Engineer: The target is a DUF1934 domain-containing protein from Eubacteriales.

Target sequence: MQNLKLKLVTSQQYEEHDNVDEMIIEGVVAERNGSSYITFKQVDPHYNVTINNLVKIKNGIVSIKRSGALESTMIFDVEKPYATHYETPYGKLNIYVTTHEIESEISEKDVNLKIKYEMMMQGKKISDNIYCIERVK

Starting minibinder: ERIKVDRDNVRELSRVGNEAVFEMELTDGDIIKVHAEKDGDEYTILSITSDYGFIVSPDGFEAVDLIKDVFKVIREEMS

Here is the predicted structure of the unmutated complex.
């Protein structure tokens, strides 16, 4: 296990505007049985909310499991789309993910993960998205 | 100052079977459109949109409390 200072960059491109967020996180990186794992917490001091993240990479497939204030599992595979359910104590949201590109290089000393994907609801594209995690020197 | 649904400014646009579409004003003045489904005691947001794009993001914090408020409205209106 390795504790690394990482940068999480996310972007969402909508029809009329985009959002880009950047956050410094403290990540724990591990490799086990052909899988790479990154764990970290996202803490929003404005809303006093914590989201725990588990990123798993194996055989070119990435999963991101979130827990705490939000429960979801997103799966990214360039070969096929996946349905993702955001589950809350009050109900669920159905989101479909189509993955265009995955770049990953994960080791105890270096982290580079980039995912390009589309989010859809009811068969209609909502946004083009990028999810990046990289090491901060 | 978190953004919430203004409960006094919710309008049902349609209801067909177990599905309904609502228009909800948020406390910052933004207006969202929510398509919801009820199956027994299970509630699903089929879509949620606003003029400023999709509100729920895998990485976004602002959606967590807002989605809670939206489900509260859906449960009150469709129960």
């Amino acid at each position: 296990m390795q504790n690394l200072k990482l940068k999480l960059v996310t972007s969402q491109q909508y029809e009329e505007h985009d959002n880009v967020d950047e956050m410094i996180i403290e990540g724990v990186v591990a490799e086990r049985n052909g899988s790479s794992y990154i764990t970290f917490k996202q803490v929003d001091p404005h809303y006093n909310v914590t989201i725990n993240n588990l990123v798993k990479i194996k055989n070119g497939i990435v999963s991101i499991k979130r827990s705490g204030a939000l429960e979801s599992t997103m799966i990214f595979d360039v070969e096929k789309p996946y349905a993702t359910h955001y589950e809350t104590p009050y109900g669920k949201l159905n989101i479909y993910v189509t993955t265009h590109e995955i770049e990953s290089e994960i080791s105890e000393k270096d982290v580079n993960l980039k995912i390009k994907y589309e989010m859809m609801m009811q068969g209609k594209k909502i946004s083009d998205n990028i999810y990046c995690i990289e090491r901060v020197k | 100052e978190r953004i919430k649904v203004d409960r006094d400014n919710v309008r049902e646009l349609s209801r067909v079977g177990n599905e309904a579409v609502f228009e909800m004003e948020l406390t910052d003045g933004d207006i969202i459109k929510v398509h919801a489904e009820k199956d027994g005691d299970e509630y699903t947001i089929l879509s949620i949109t606003s003029d400023y794009g999709f509100i729920v993001s895998p990485d976004g914090f602002e959606a967590v409390d807002l989605i809670k408020d939206v489900f509260k409205v859906i449960r009150e209106e469709m129960s």

Analyst: All structures and binding effects here are computed predictions, not measurements.

Engineer: Does the binder variant I45W+F54A retain, exceed or fall short of the starting design's binding?

Analyst: It is predicted to fall short, so the start remains the parent, the design each round builds on. Binder I45, on strand 4, pairs backbones with target K92 and rests against L93, while binder F54 has no steady partner. The variant cannot be placed reliably; tryptophan may be too bulky for this strand pairing.

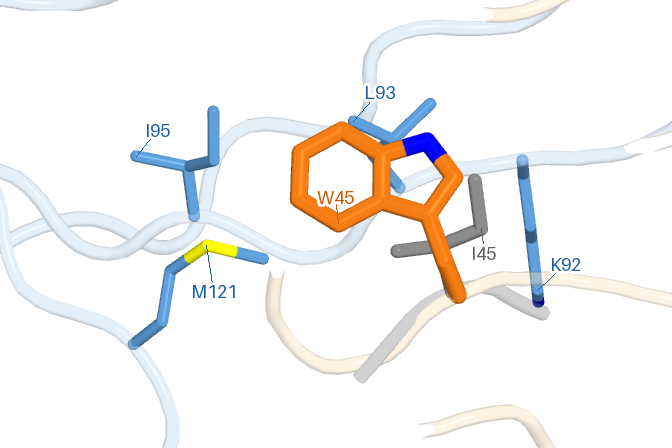
I45W laid onto the parent's pose near target K92 and L93, with the old side chain gray, the new orange and target residues blue. Only one of the repeated predictions is pictured each time, with dashes for its possible hydrogen bonds; the text goes by what most predictions agree on, which may be fewer bonds.

Engineer: What does F61L+F71L do to the interaction?

Analyst: Nothing notable; the predicted interaction holds, and the parent stays. On binder helix 1, L61 keeps target D44 and I51 but loses M23, Q42 and V43. Binder L71 still lies along target Y90 to K92, trading L93 for T88. Neither aromatic ring appears essential.

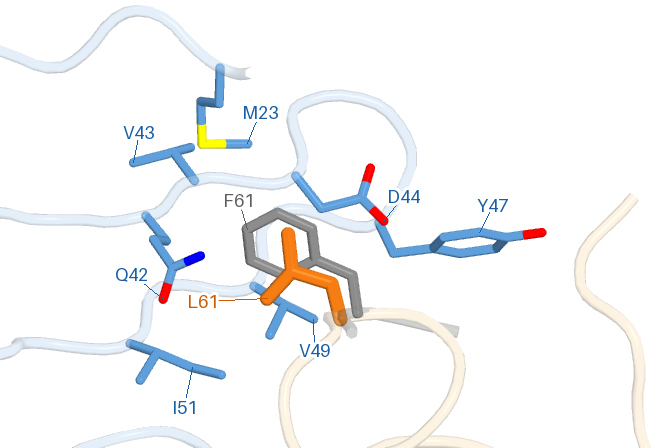
F61L among target M23, Q42, D44 and I51.

Engineer: Would you expect E1H+P58E to destabilise the complex?

Analyst: Yes, it is likely destabilised. Binder E1 only grazes target H46, but the binder's loop residue P58 sits against target Y86 and M119, its backbone hydrogen-bonding to R66. No dependable pose emerges, possibly because glutamate replaces a rigid, nonpolar ring with a flexible charge.

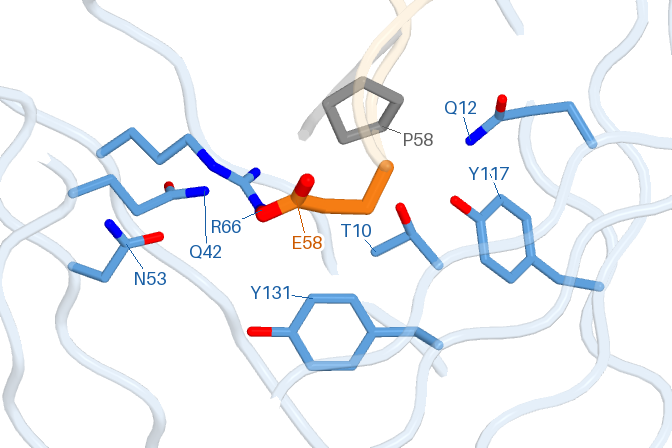
P58E near target Q12, Q42 and R66.

Engineer: How does Y43N+V56I compare with the parent?

Analyst: Its predicted binding falls short. Binder Y43 pairs with target K92 through the backbone, and binder V56 merely brushes target L93 and M119. The variant's placement is uncertain, and these contacts don't explain the loss.

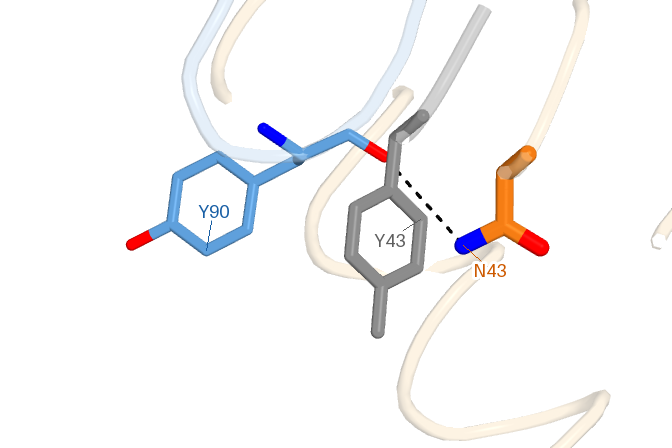
Y43N beside target Y90.

Engineer: What happens to the interaction with S57N+F61P?

Analyst: It holds in the prediction, and neither mutation is kept. Binder N57 touches target Q12 as serine did. Binder P61 retains only target D44 from phenylalanine's broad patch, while binder D59 gains a possibly compensating hydrogen bond to target Y86.

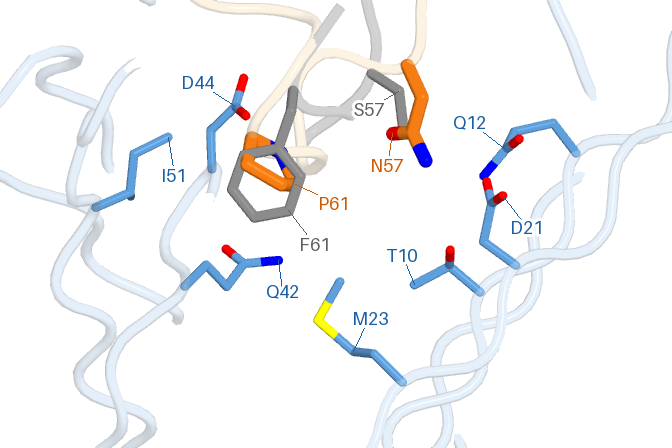
F61P and S57N with target Q12, D44 and I51.

Engineer: Is F71R+R75V likely to destabilise the complex?

Analyst: Yes, predicted stability drops, with no reliable pose. In the parent, F71 covers target Y90 through L93, and binder R75 leans on target Y90 and hydrogen-bonds to its backbone. Valine's side chain cannot make that bond, and arginine at 71 may put charge where nonpolar packing suits better.

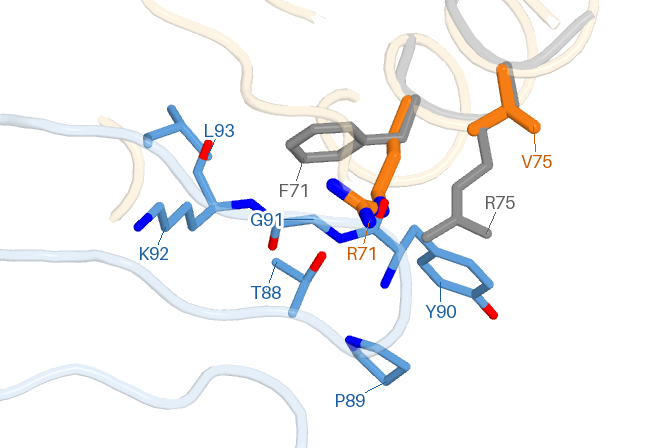
F71R and R75V laid onto the parent's pose near target T88 through L93.

Engineer: Does P58Q+F61H match, beat or trail the parent?

Analyst: It trails in predicted binding and has no clear pose. Binder P58's packing against target Y86 and M119 and binder F61's patch around target I51 both receive more polar side chains. Either change could be responsible.

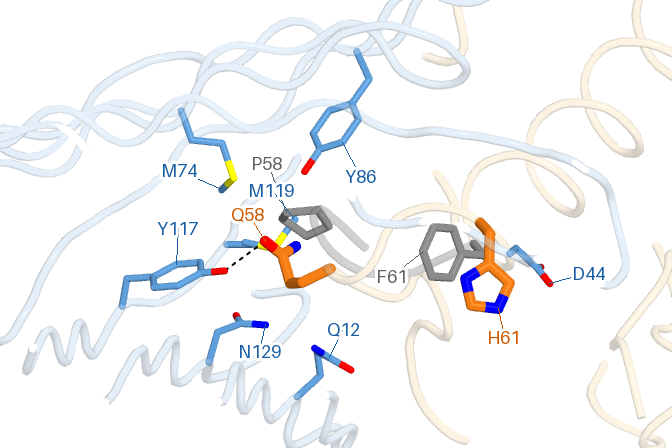
P58Q and F61H near target D44, Y86 and M119.

Engineer: How does Y43H+T44E affect the interaction?

Analyst: It is predicted to loosen it. Binder Y43 and T44 both meet target K92, through backbone pairing and packing respectively. Glutamate might seem a good partner for lysine, yet no trustworthy pose results. Both replacements favor strands less, which may undermine the pairing.

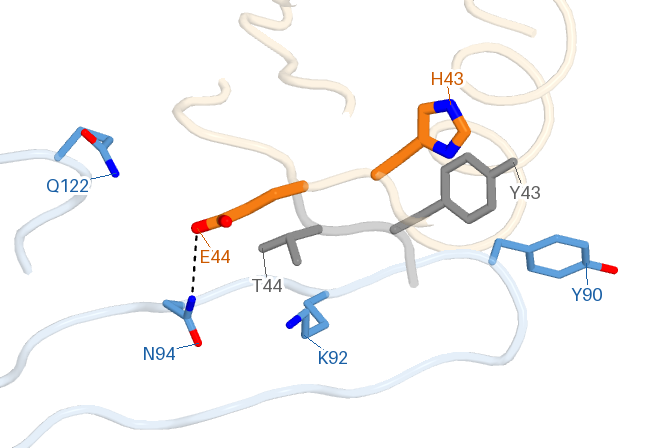
Y43H and T44E near target Y90, K92 and N94.

Engineer: Would S57N+D65M destabilise the complex?

Analyst: No, it is predicted to be stabilised, and this becomes the parent. Binder N57 adds a hydrogen bond to target Q12. Binder D65 only skimmed target Y47, whereas M65 packs against target V49, a plausible hydrophobic match. The gain comes despite binder H35 losing its hydrogen bond to target Q122.

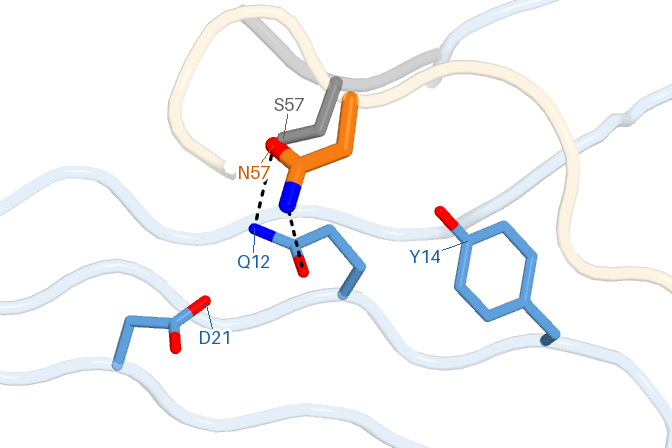
S57N with target Q12, Y14 and D21.

Engineer: Does S47K+F54M retain this parent's binding?

Analyst: It is expected to fall short. In the parent, S47 hydrogen-bonds to target Q122, and binder F54 now touches target Y14. The variant has no settled pose; repulsion between the new lysine and nearby target K124 is one possible cause.

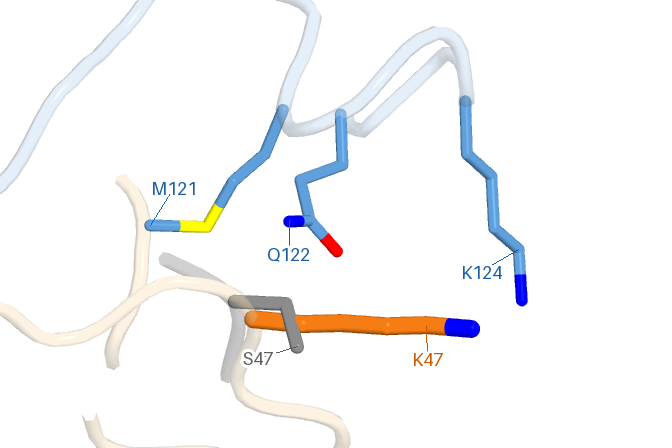
S47K near target M121, Q122 and K124.

Engineer: What does F54W+F71Y do to the interaction?

Analyst: It loosens the predicted interaction greatly, leaving no credible pose. Both binder rings grow, at 54 beside target Y14 and at 71 against target Y90 through L93. Leucine was tolerated at 71, so tyrosine's hydroxyl may be hard to bury, though tryptophan could also be responsible.

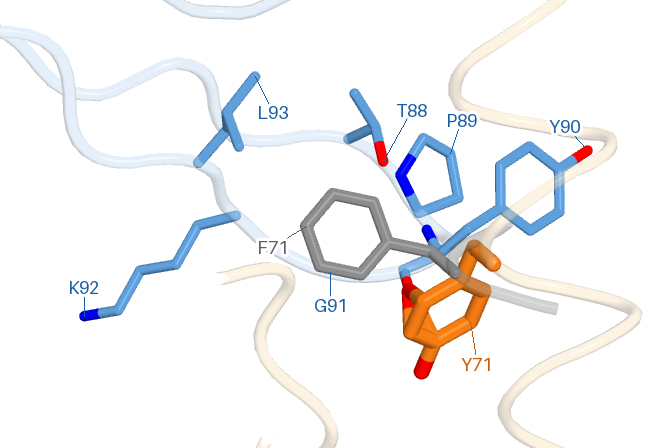
F71Y beside target Y90, G91, K92 and L93.

Engineer: Should we expect P58L+M65K to destabilise the complex?

Analyst: Yes, the modelled complex is less stable, and the binder sits differently. Binder P58 packed against target R66 and Y86, but L58 hardly reaches R66. Binder K65 loses methionine's contact with target V49 and finds no steady partner, suggesting that charge suits this spot poorly.

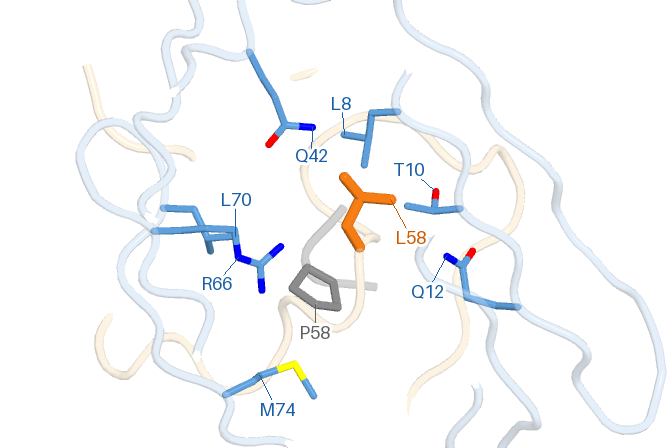
P58L near target R66, L70 and M74.

Engineer: Where does F61Y+E62V stand against the parent?

Analyst: Its predicted binding falls far short. Binder F61 nestles among target residues including M23, V43, V49 and I51, and binder E62 rests on target Y47. A hydroxyl may fit badly in that largely nonpolar patch, but with no reliable pose and two mutations, the cause stays open.

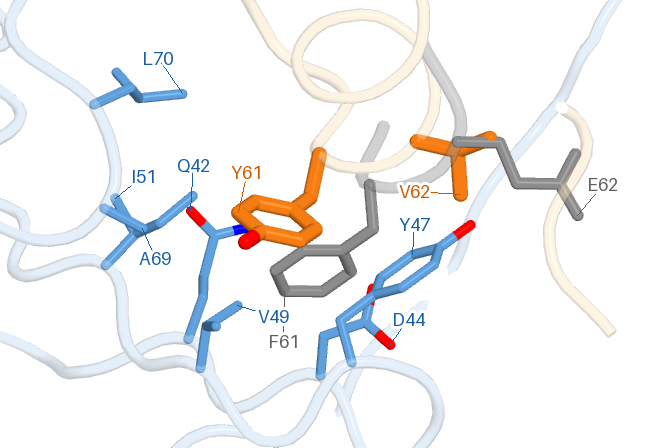
F61Y and E62V near target Y47, V49 and I51.

Engineer: What is the effect of S47D+M65E on the interaction?

Analyst: The computed interaction loosens. Binder D47 swaps serine's hydrogen bond to target Q122 for a salt bridge with K124, while binder E65 only brushes target Y47 and V49. Losing methionine's packing probably outweighs the new charge pair.

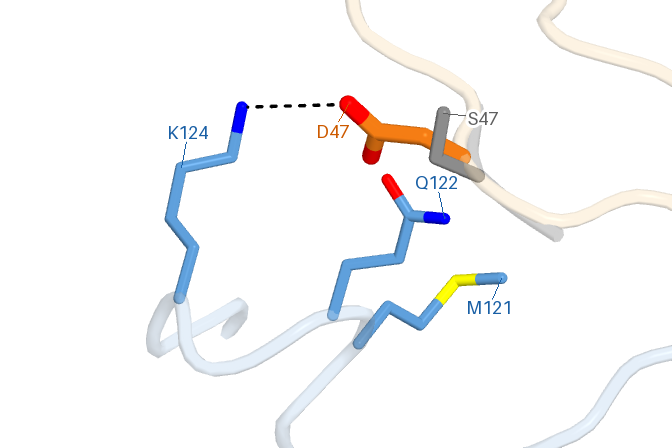
S47D with target M121, Q122 and K124.

Engineer: Would you expect S47D+K68Y to destabilise the complex?

Analyst: No, it is predicted to be far more stable and becomes the parent. Binder D47 again bridges to target K124 and also touches Q122. Where binder K68 met target Y90, Y68 spreads across T88, P89 and Y90 and hydrogen-bonds to the backbone of target A69. Tyrosine offers both a ring and a hydroxyl, which seems to suit this site, though its contribution isn't isolated.

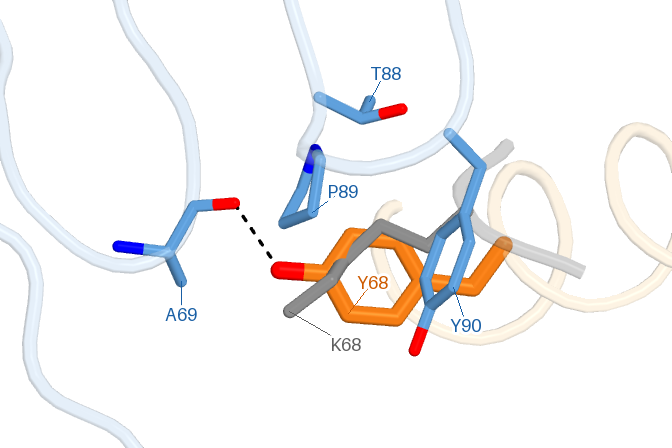
K68Y with target A69, T88, P89 and Y90.

Engineer: Does I45L+P58V retain, exceed or fall short of that binding?

Analyst: It falls far short in the prediction. Binder L45 preserves the contacts with target K92 and L93, and binder V58 keeps target Y86 but trades R66 for L70. Binder V56 also leaves target Y86 and I126 for I95, hinting that proline shapes the loop. These modest shifts don't fully explain so large a loss.

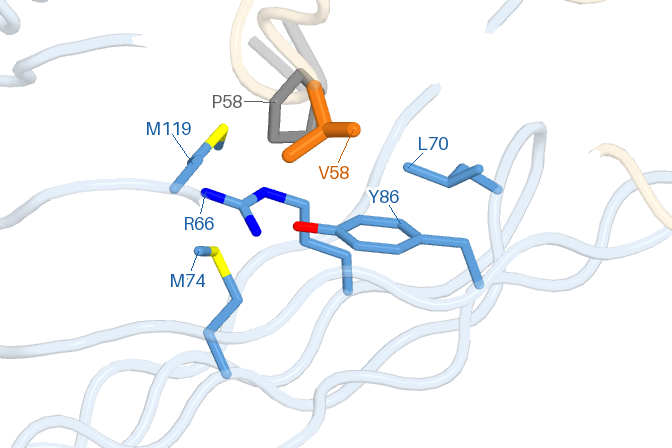
P58V near target R66, L70 and Y86.

Engineer: What does I45D+F71L do to the interaction?

Analyst: It is predicted to loosen it sharply, with no dependable pose. Binder F71 lies on target Y90 to K92, where leucine was tolerated earlier in a different combination. Suspicion therefore falls on binder D45, which would set a charge against hydrophobic target L93.

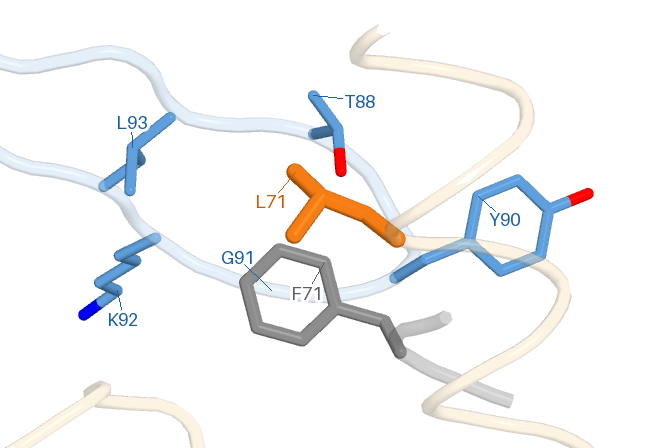
F71L beside target T88, Y90, K92 and L93.

Engineer: Is F54I+D59G likely to destabilise the complex?

Analyst: Yes, predicted stability falls steeply. Binder D59 formed a salt bridge with target R66 and packed against T10 and Y131; glycine offers only backbone hydrogen bonds, to target R66 and Y117. Binder I54 picks up target N19, but binder N57 loses its bond to target Q12. The missing carboxylate is a plausible cause.

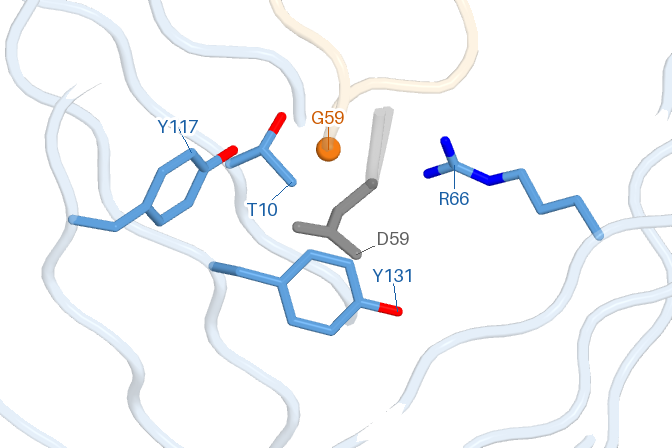
D59G, with the old binder laid onto the new pose, near target T10, R66, Y117 and Y131.

Engineer: How does I48A+G60N compare with the parent's binding?

Analyst: It is predicted to exceed it, and both mutations are kept. Binder position 48 only grazes target M121 either way. Binder G60 had no steady partner, whereas N60 packs against target D21 and hydrogen-bonds to it, as an amide readily does with a carboxylate. Binder Y52 also gains backbone pairing with target E16, and binder F54 meets target M121, so the benefit may be distributed.

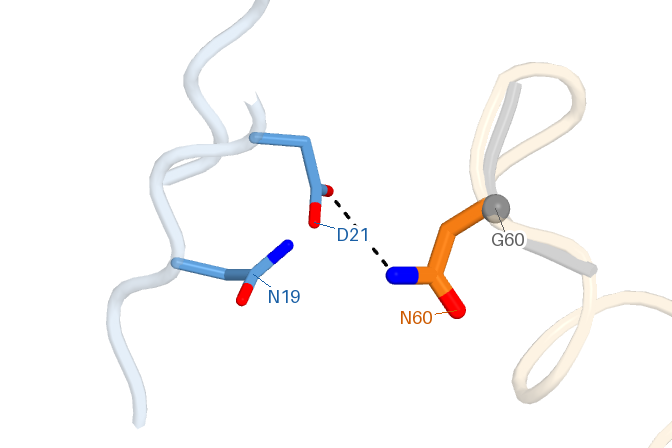
G60N with target N19 and D21.

Engineer: Which design ranks best overall?

Analyst: The one carrying S47D+I48A+S57N+G60N+D65M+K68Y, predicted to bind far better than the start, with a confidently modelled interface.

Its sequence: ERIKVDRDNVRELSRVGNEAVFEMELTDGDIIKVHAEKDGDEYTILDATSDYGFIVNPDNFEAVMLIYDVFKVIREEMS

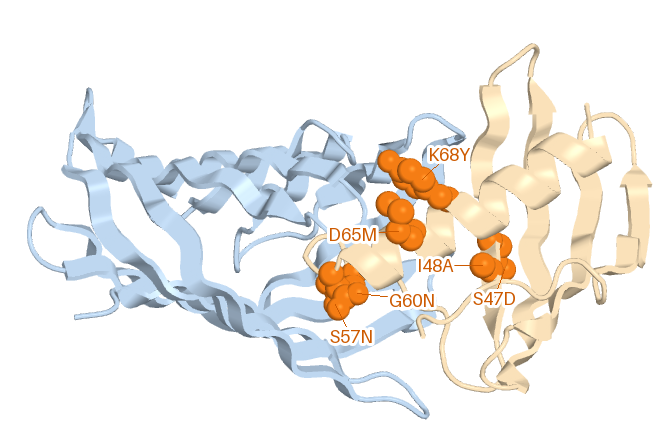
The final complex, with the target pale blue, the binder pale orange and side chains that differ from the start as orange spheres.

Engineer: What does this target want from a binder?

Analyst: The predictions favor a binder strand whose positions 43 and 45 pair backbones with target K92, with isoleucine at 45 against target L93. Near target Q122 and K124, serine or aspartate at binder 47 appears preferable to lysine.

In the binder's loop, they favor P58 against target Y86, D59 paired with target R66, and asparagines at 57 and 60 bonding to target Q12 and D21. Along the binder's helix, they favor nonpolar residues at 61 and 65, facing the target's Q42 to I51 stretch, then Y68, a nonpolar 71 and R75 around target Y90.

They disfavor replacing binder P58, removing the side chain at 59, tryptophan or aspartate at 45, charge at 65, and polar groups at 61 or 71. Because the mutations come in pairs, each single-position preference remains an inference.